Engineer: A negatively charged aspartate sits at the edge of a largely hydrophobic patch of helix and strand. That is our site on dynein light chain roadblock, and the binder is a nanobody, each numbered sequentially.

Target: QAEVEETLKRLQSQKGVQGIIVVNTEGIPIKSTMDNPTTTQYASLMHSFILKARSTVREIDPQNDLTFLRIRSKKNEIMVAPDKDYFLIVIQNPTE

Starting nanobody: EVQLVESGGGLVQAGGSLRLSCVASGITDPAIIQAWYRQPPGNERDWVATILASLTLYADSVKGRFTVSRDNAKNTLYLQMNSLEPEDTATYYCWDIINQIWGQGTLVTVSS

Modelled complex:
């Protein structure tokens, strides 16, 4: 939708945002502000990781489900928000 | 099913302040991208602010005056509006990117 695209443009223009990738439920990138090799790498790795994170949450408590994943490292923060039809990956600099 | 309900609108004099709330019912991810839009009378809906976790973005016309925030425990998105101007008069809507749904809006009228 137009609002989603406008939101991606606004987020990418923010200082500290390295990239934004929208991935379908099968792990295939459908929108990206990053180059193709980087997009493919993040989409594949984060899709695998979020599936494992989701199963881990459900194994600990079958009544629970993963809603958000945040990975903070020395050089960046990766945020993954799952959805029924997509998941959204945002890569940004760490907050100082 | 997710529903969004805005509240906190009303009549305020120029220079005043108002805080809008958008309460989400249903299952809402606390890290979801959510936004405020506004529709001035007789005009199209304009973007106001967006929040994703700790990242916030603002339209130039409201930067420095408006603050978007979220209380994840309450599933509530806020818009703190300071130094209000008559040009801020509009129906304010919240929007959720994950579910691609709009709230019904809350009217803010700023009088001179």
């Amino acid at each position: 939708q137009a609002e989603v695209e406008e939101t991606l443009k606004r987020l990418q223009s923010q200082k500290g945002v390295q990239g934004i990738i929208v991935v379908n439920t099968e792990g295939i990138p459908i929108k990206s502000t990053m180059d193709n090799p980087t997009t493919t790498q993040y989409a594949s790795l984060m899709h695998s990781f979020i599936l494992k994170a989701r199963s881990t949450v459900r194994e600990i408590d079958p009544q629970n489900d993963l809603t958000f994943l945040r990975i903070r490292s020395k050089k960046n923060e990766i945020m993954v928000a799952p959805d029924k039809d997509y998941f959204l990956i945002v890569i940004q600099n760490p907050t100082e | 099913e997710v529903q969004l309900v805005e509240s906190g609108g009303g009549l305020v004099q120029a220079g005043g302040s108002l805080r809008l709330s958008c309460v989400a019912s249903g299952i809402t991810d606390p890290a979801i991208i959510q936004a405020w839009y506004r529709q001035p009378p007789g005009n199209e809906r304009d973007w106001v602010a967006t929040i994703l976790a700790s990242l916030t973005l603002y339209a130039d016309s409201v930067k420095g005056r408006f603050t978007v925030s979220r209380d994840n425990a309450k599933n509530t998105l806020y818009l703190q509006m300071n130094s209000l101007e008559p040009e801020d008069t509009a129906t304010y809507y919240c929007w959720d990117i994950i579910n691609q749904i709009w709230g019904q809006g809350t009217l803010v009228t700023v009088s001179s």

Analyst: Every structure and effect here is computed, and none comes from a binding measurement. Each round mutates the parent sequence, meaning the best design so far.

Engineer: What about isoleucine in place of Leu52 and threonine in place of Ser54, in CDR2?

Analyst: A predicted loss, with no reliable pose. Leu52 rests against the target's Leu11, Met79 and Val90, while Ser54 has no stable partner. Isoleucine's different branching may fit badly, but the mutations aren't separated.

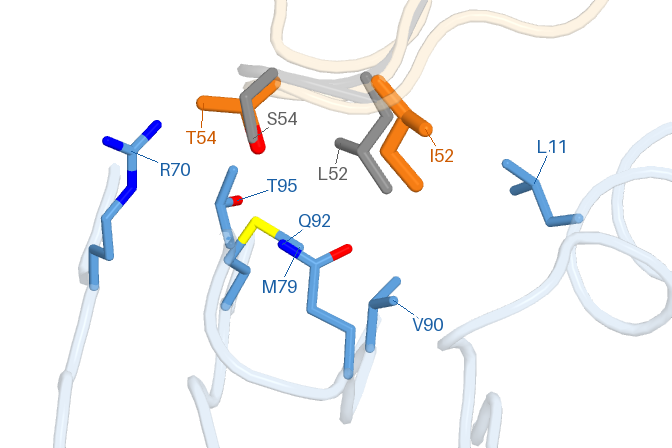
Isoleucine at 52 and threonine at 54, overlaid on the parent's pose near target Leu11, Met79 and Val90, with old side chains gray, new ones orange and target residues blue. Here and below, any dashes link polar atoms that lie close in one sampled model; some don't hold up in repeat predictions, and the text doesn't count them.

Engineer: Tyrosine in place of Thr56 and isoleucine in place of Leu57, also in CDR2?

Analyst: Predicted binding is about level, so the parent stays. Neither residue at 56 engages the target. Ile57 gives up the target's Leu11 but keeps Arg10 and Gln14.

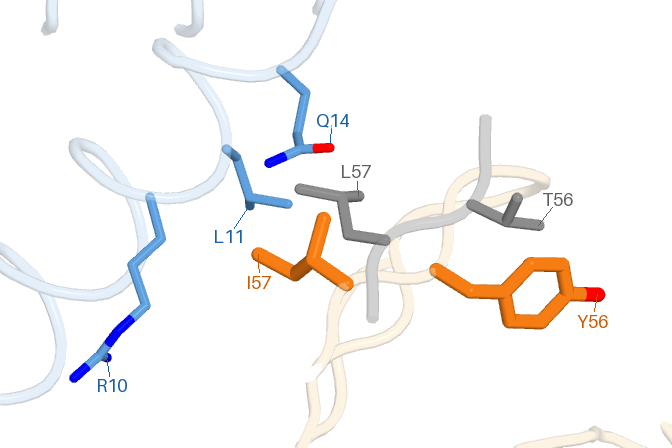
Tyrosine at 56 and isoleucine at 57, with target Arg10, Leu11 and Gln14.

Engineer: In CDR1, serine in place of Asp29 and alanine in place of Ile33?

Analyst: That is a poorer predicted binder, and its placement is uncertain. Asp29 lies against the target's Thr67, and Ile33 against Leu11 and Leu88. Alanine may leave those leucines uncovered.

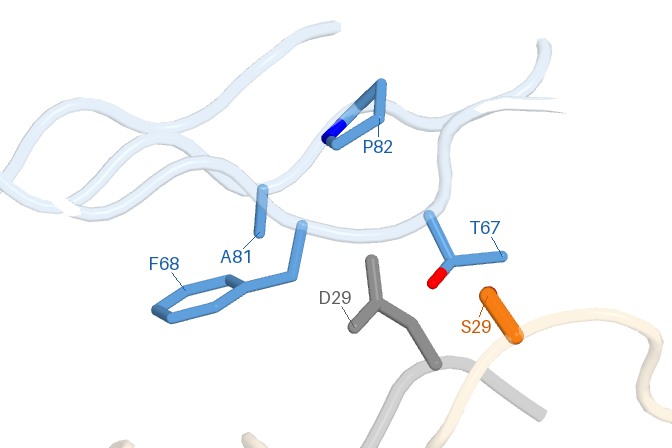
Serine at 29, overlaid on the parent's pose near target Thr67 and Phe68.

Engineer: Glutamine in place of Leu55 in CDR2, and aspartate in place of Gln100 in CDR3?

Analyst: Less likely to bind, by the model. Leu55 meets the target's Gln14, and Gln100 its Gln1 and Val4. Without a trustworthy new pose, the cause is unclear.

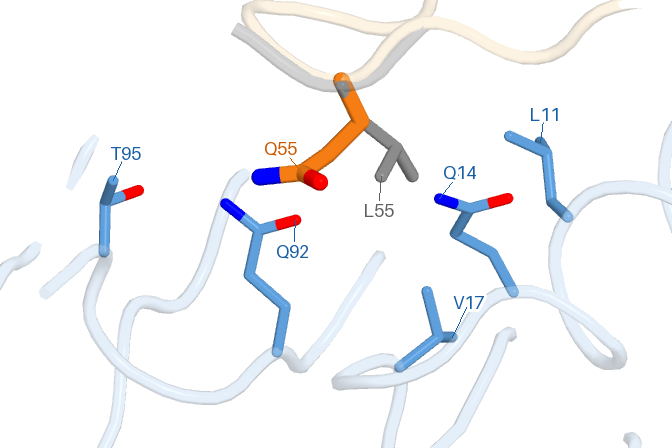
Glutamine at 55, overlaid on the parent's pose near target Leu11, Gln14 and Val17.

Engineer: Asparagine in place of Leu52 and lysine in place of Leu57?

Analyst: A predicted loss, and the binder finds no dependable position. Both leucines cover the target's Leu11, which polar replacements probably suit less. Lysine would also bring positive charge near the target's Arg10.

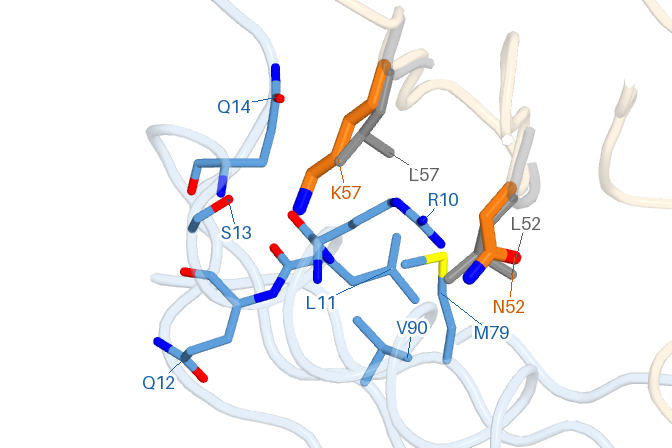
Asparagine at 52 and lysine at 57, overlaid on the parent's pose near target Arg10, Leu11 and Met79.

Engineer: Tyrosine in place of Leu55, again with lysine in place of Leu57?

Analyst: This too is a poorer predicted binder with an unresolved pose. Both leucines touch the target's Gln14 in the parent. Lysine recurs as a suspect, but never appears alone.

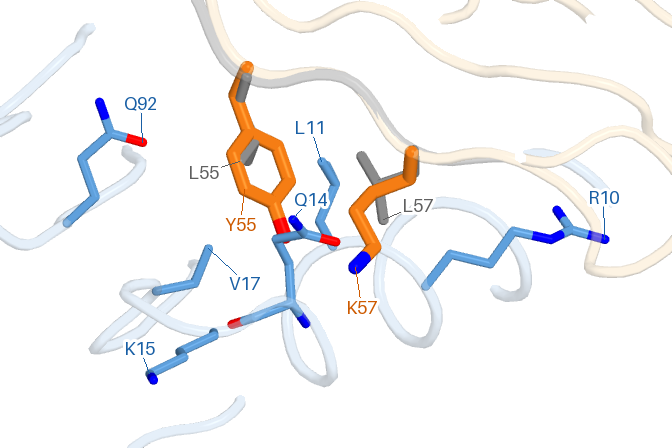
Tyrosine at 55 and lysine at 57, overlaid on the parent's pose near target Arg10 and Gln14.

Engineer: Proline in place of Ile33, arginine in place of Leu52 and, in CDR3, valine in place of Ile97?

Analyst: The model makes it less likely to bind and cannot place it firmly. All the original residues make hydrophobic contacts, Ile97 with the target's Val4 and Thr7. Arginine beside the target's Leu11 could be costly, as could proline's backbone constraint.

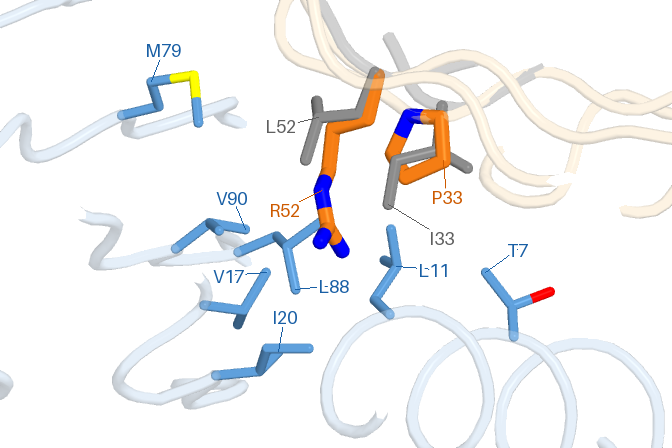
Proline at 33 and arginine at 52, overlaid on the parent's pose near target Leu11, Met79 and Leu88.

Engineer: Leucine in place of Ala53, tyrosine in place of Ser54 and arginine in place of Asn99?

Analyst: A predicted gain, and this becomes the parent sequence. Ala53 only grazes the target's Met79, whereas Leu53 settles against it, and Tyr54 reaches Arg70 and Met79. In CDR3, Arg99 turns a glancing contact with the target's Asp83 into a salt bridge. Longer reach and complementary charge may both help.

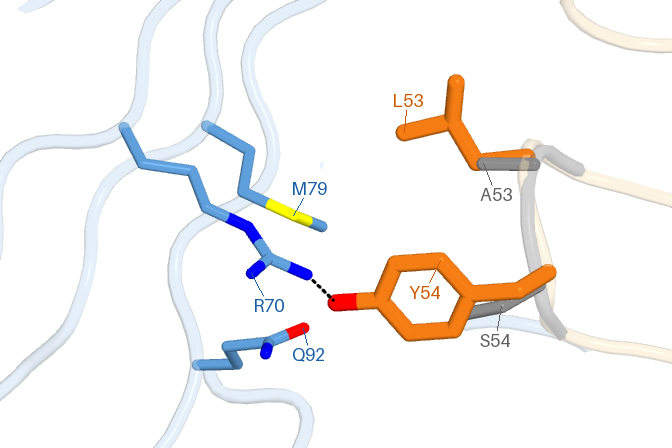
Leucine at 53 and tyrosine at 54 near target Arg70 and Met79, with the old binder overlaid on the new pose.

Engineer: Leucine in place of Pro30 in CDR1, and valine in place of Ile98 in CDR3?

Analyst: No real predicted change, so neither is kept. Leu30 loses proline's faint contact with the target's Asp83, and Val98 meets the target's Tyr86 as isoleucine does.

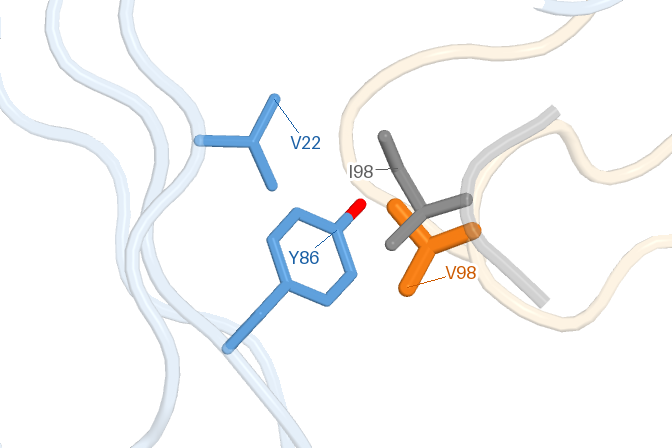
Valine at 98, with target Val22 and Tyr86.

Engineer: Arginine in place of both Pro30 and Ile32, in CDR1?

Analyst: This is a better predicted binder, and both carry forward. Arg30 reaches the target's Thr67. Arg32 keeps isoleucine's contact with the target's Ala81, drops Leu88 and hydrogen-bonds to the Thr67 backbone. Long polar side chains may suit that loop.

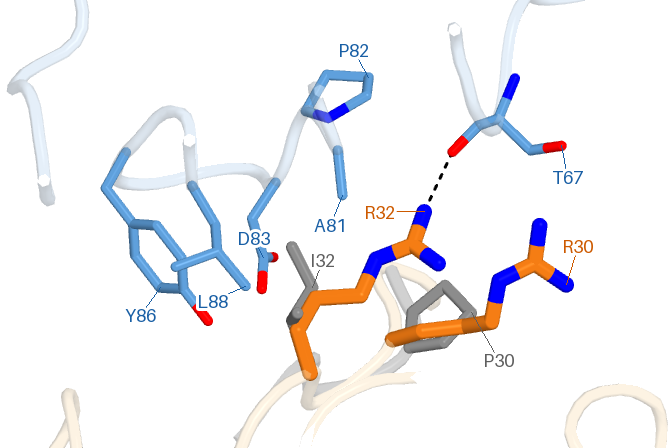
Arginines at 30 and 32, with target Thr67, Ala81 and Asp83.

Engineer: Tyrosine in place of both Ile97 and Gln100?

Analyst: About as likely to bind, by the model, so the parent stands. Tyr97 retains the target's Val4 and Thr7, and Tyr100 retains Val4. The binder's Arg30 gains a backbone hydrogen bond to the target's Asp83, but its Trp95 leaves Glu3 and Val4, perhaps an even trade.

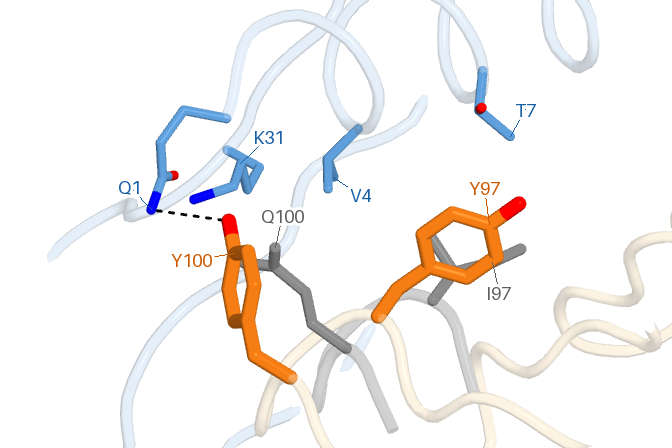
Tyrosines at 97 and 100, with target Gln1, Val4 and Thr7.

Engineer: Proline in place of Leu52 and phenylalanine in place of Tyr54?

Analyst: A large predicted loss, with no credible pose. Leu52 now touches the target's Leu11, Ile20, Leu88 and Val90, and Tyr54 its Phe68. Phenylalanine removes only a hydroxyl, so proline, which shortens the side chain and constrains the loop, seems the likelier cause.

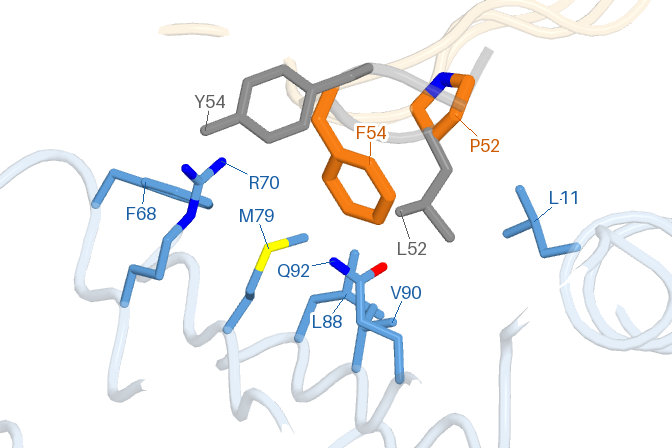
Proline at 52 and phenylalanine at 54, with target Leu11, Phe68, Leu88 and Val90.

Engineer: Serine in place of Asp29, leucine in place of Ala31 and aspartate in place of Gln100?

Analyst: Neither a predicted gain nor a loss, and none is kept. Ser29 replaces a like-charge approach to the target's Asp83 with a hydrogen bond, position 31 stays unengaged, and Asp100 retains the target's Val4. That casts suspicion on Ala33 and Gln55, the earlier partners of Ser29 and Asp100, although the parent differs.

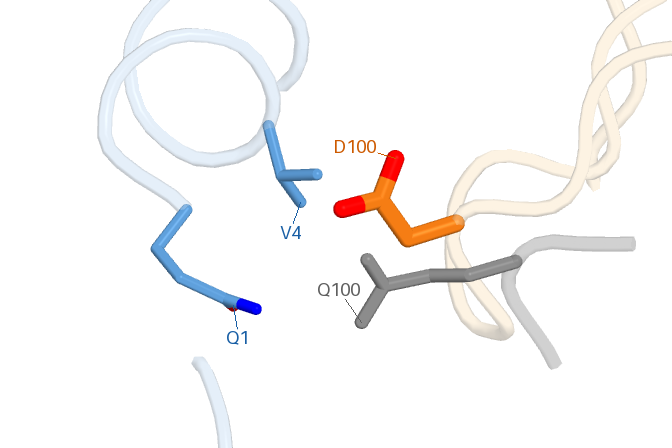
Aspartate at 100, with target Gln1 and Val4.

Engineer: Tyrosine in place of Asp29, lysine in place of Arg32 and, in CDR2, glutamine in place of Thr50?

Analyst: The result is a poorer predicted binder. Tyr29 finds no partner, and Lys32 loses the target's Thr67 and Ala81. Gln50 hydrogen-bonds to the target's Arg10 and Thr7 backbone, but both it and Leu57 leave Leu11. The new bonds apparently don't compensate.

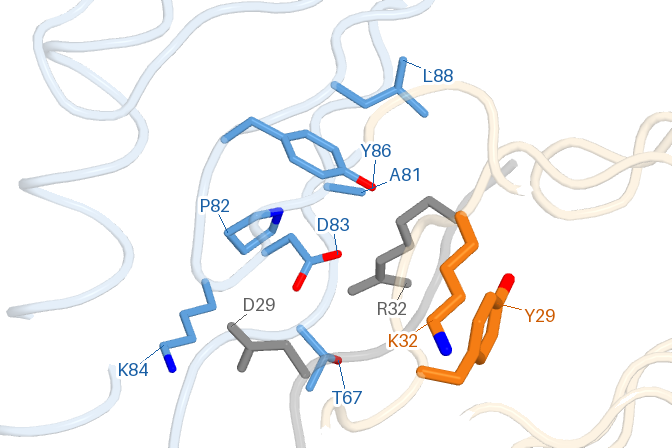
Tyrosine at 29 and lysine at 32, with target Thr67, Ala81 and Asp83.

Engineer: Asparagine in place of Asp29, glycine in place of Leu55 and leucine in place of Ile97?

Analyst: A predicted loss. Asn29 removes the like charge near the target's Asp83 but gains no partner. Gly55 loses light contacts with the target's Val17 and Gln92, and Leu97 keeps Thr7 without Val4. Arg32 also disengages, so the cost may be spread out.

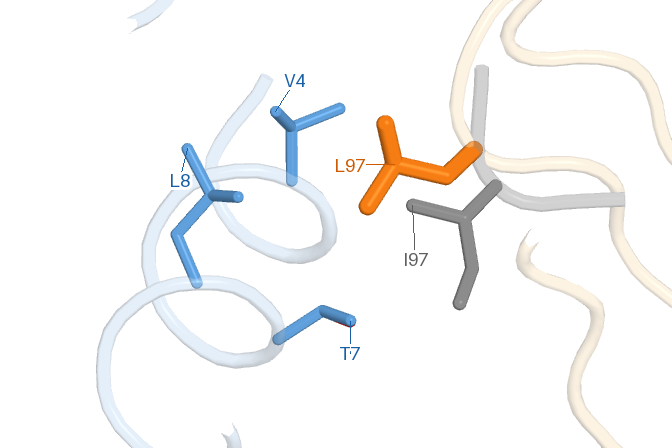
Leucine at 97, with target Val4, Thr7 and Leu8.

Engineer: Asparagine in place of Ile33 and glutamate in place of Tyr54?

Analyst: More likely to bind, by the model, giving a new parent sequence. Asn33 exchanges the target's Leu88 for a hydrogen bond to Tyr86, something alanine's side chain cannot offer. Glu54 keeps the target's Phe68 and adds a salt bridge to Arg70. Nearby, Leu53 gains the target's Val90 and Leu55 gains Leu11 and Val17, while Leu52 leaves Ile20 and Val90. Polar pairing and repacking may both contribute.

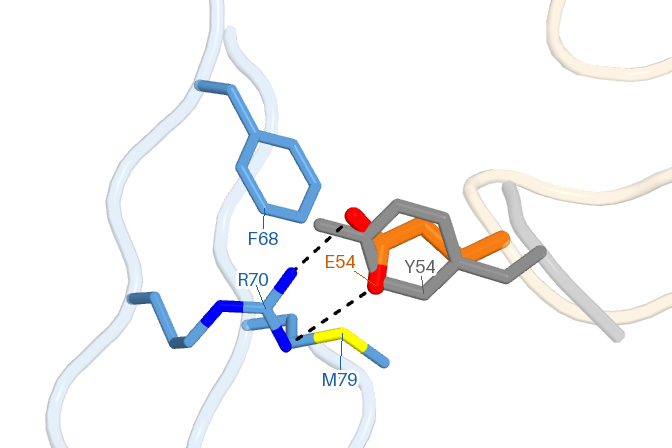
Glutamate at 54, with target Phe68, Arg70 and Met79.

Engineer: Leucine in place of Arg32 and phenylalanine in place of Ile97?

Analyst: A large predicted gain, and both are adopted. Leu32 gives up the hydrogen bond to the target's Thr67 and has no lasting contact. Where Ile97 touches only the target's Thr7, Phe97 also reaches Val4, Leu8, Val22 and Leu88. Asn33 switches its hydrogen bond to the target's Asp83. The ring filling a hydrophobic pocket is the likely explanation, though it isn't isolated. Tyrosine's lack of benefit earlier may reflect its hydroxyl or the different parent.

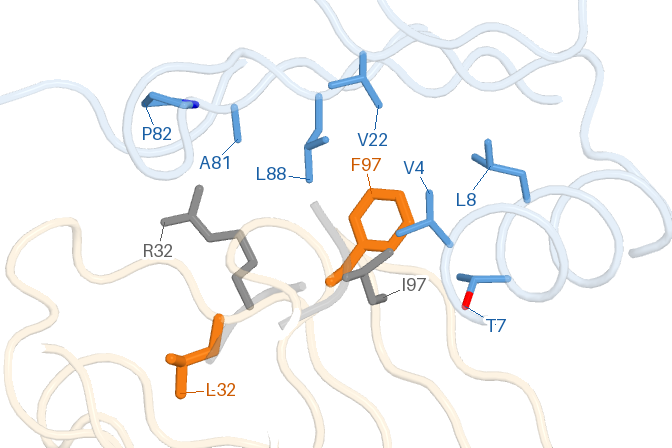
Leucine at 32 and phenylalanine at 97, with target Val4, Thr7, Leu8, Val22 and Leu88.

Engineer: Glutamine in place of Leu53 and methionine in place of Leu57?

Analyst: That makes a far poorer predicted binder. Met57 preserves leucine's contacts. Gln53 loses the target's Met79 and puts an amide among Phe68, Leu88 and Val90, a burial that its hydrogen bond to the Leu88 backbone probably cannot repay. Asn33 also loses its bond to the target's Asp83.

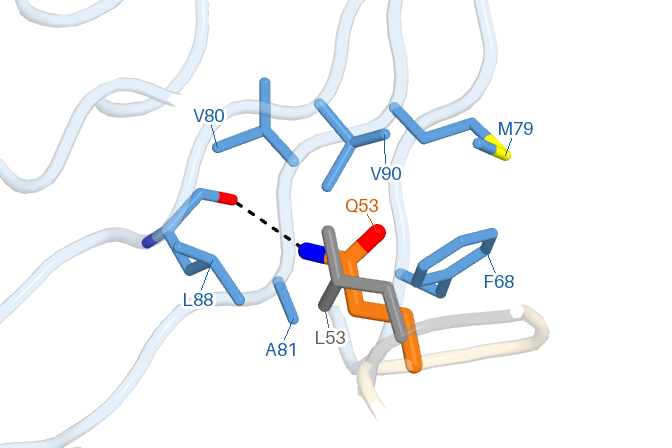
Glutamine at 53, with target Phe68, Met79, Leu88 and Val90.

Engineer: Leucine in place of Glu54 and phenylalanine in place of Leu57?

Analyst: A predicted loss, so the parent stays. Leu54 keeps the target's Phe68 but loses Met79, while Phe57 retains Arg10, Leu11 and Gln14. Glutamate's salt bridge is already absent in this parent, so the contacts explain little.

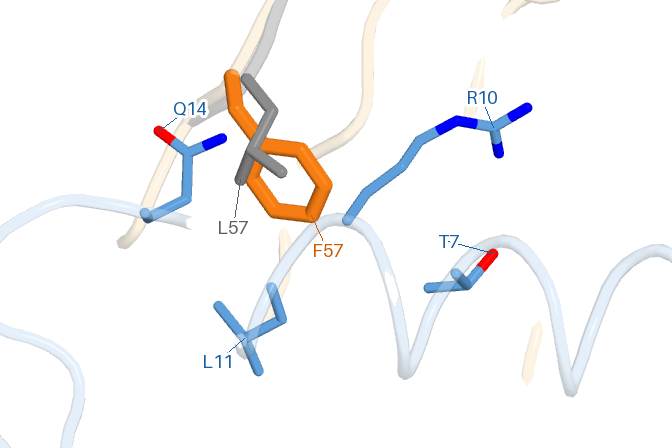
Phenylalanine at 57, with target Arg10, Leu11 and Gln14.

Engineer: Which design comes out best overall?

Analyst: The one carrying Arg30, Leu32, Asn33, Leu53, Glu54, Phe97 and Arg99. It is a far better predicted binder than the start, with a confidently modelled interface.

Final nanobody: EVQLVESGGGLVQAGGSLRLSCVASGITDRALNQAWYRQPPGNERDWVATILLELTLYADSVKGRFTVSRDNAKNTLYLQMNSLEPEDTATYYCWDFIRQIWGQGTLVTVSS

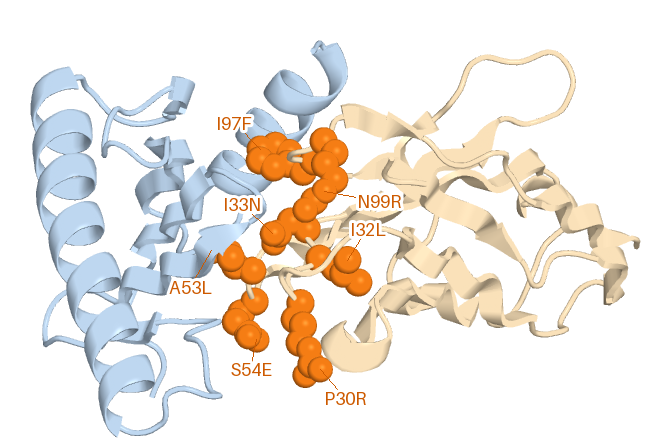
The final complex, with the target pale blue, the binder pale orange and side chains that differ from the start as orange spheres.

Engineer: So what does this target want from a binder?

Analyst: The predictions favor a hydrophobic center. Phenylalanine at 97 fits between the target's helix and strands, and leucines at 52, 53, 55 and 57 cover its Leu11, Met79, Leu88 and Val90. The binder's Trp47, Trp95 and Trp102 lie along the helix. At the rim, the predictions favor arginine at 99 and asparagine at 33 facing the target's Asp83, and glutamate at 54 beside its Phe68 and Met79.

Positions 56 and 100 look tolerant, and removing the like charge at 29 brings no evident benefit. With the caution that mutations always come in groups, the predictions argue against replacing Leu52 or Leu55, against a polar side chain at 53, and against lysine at 57.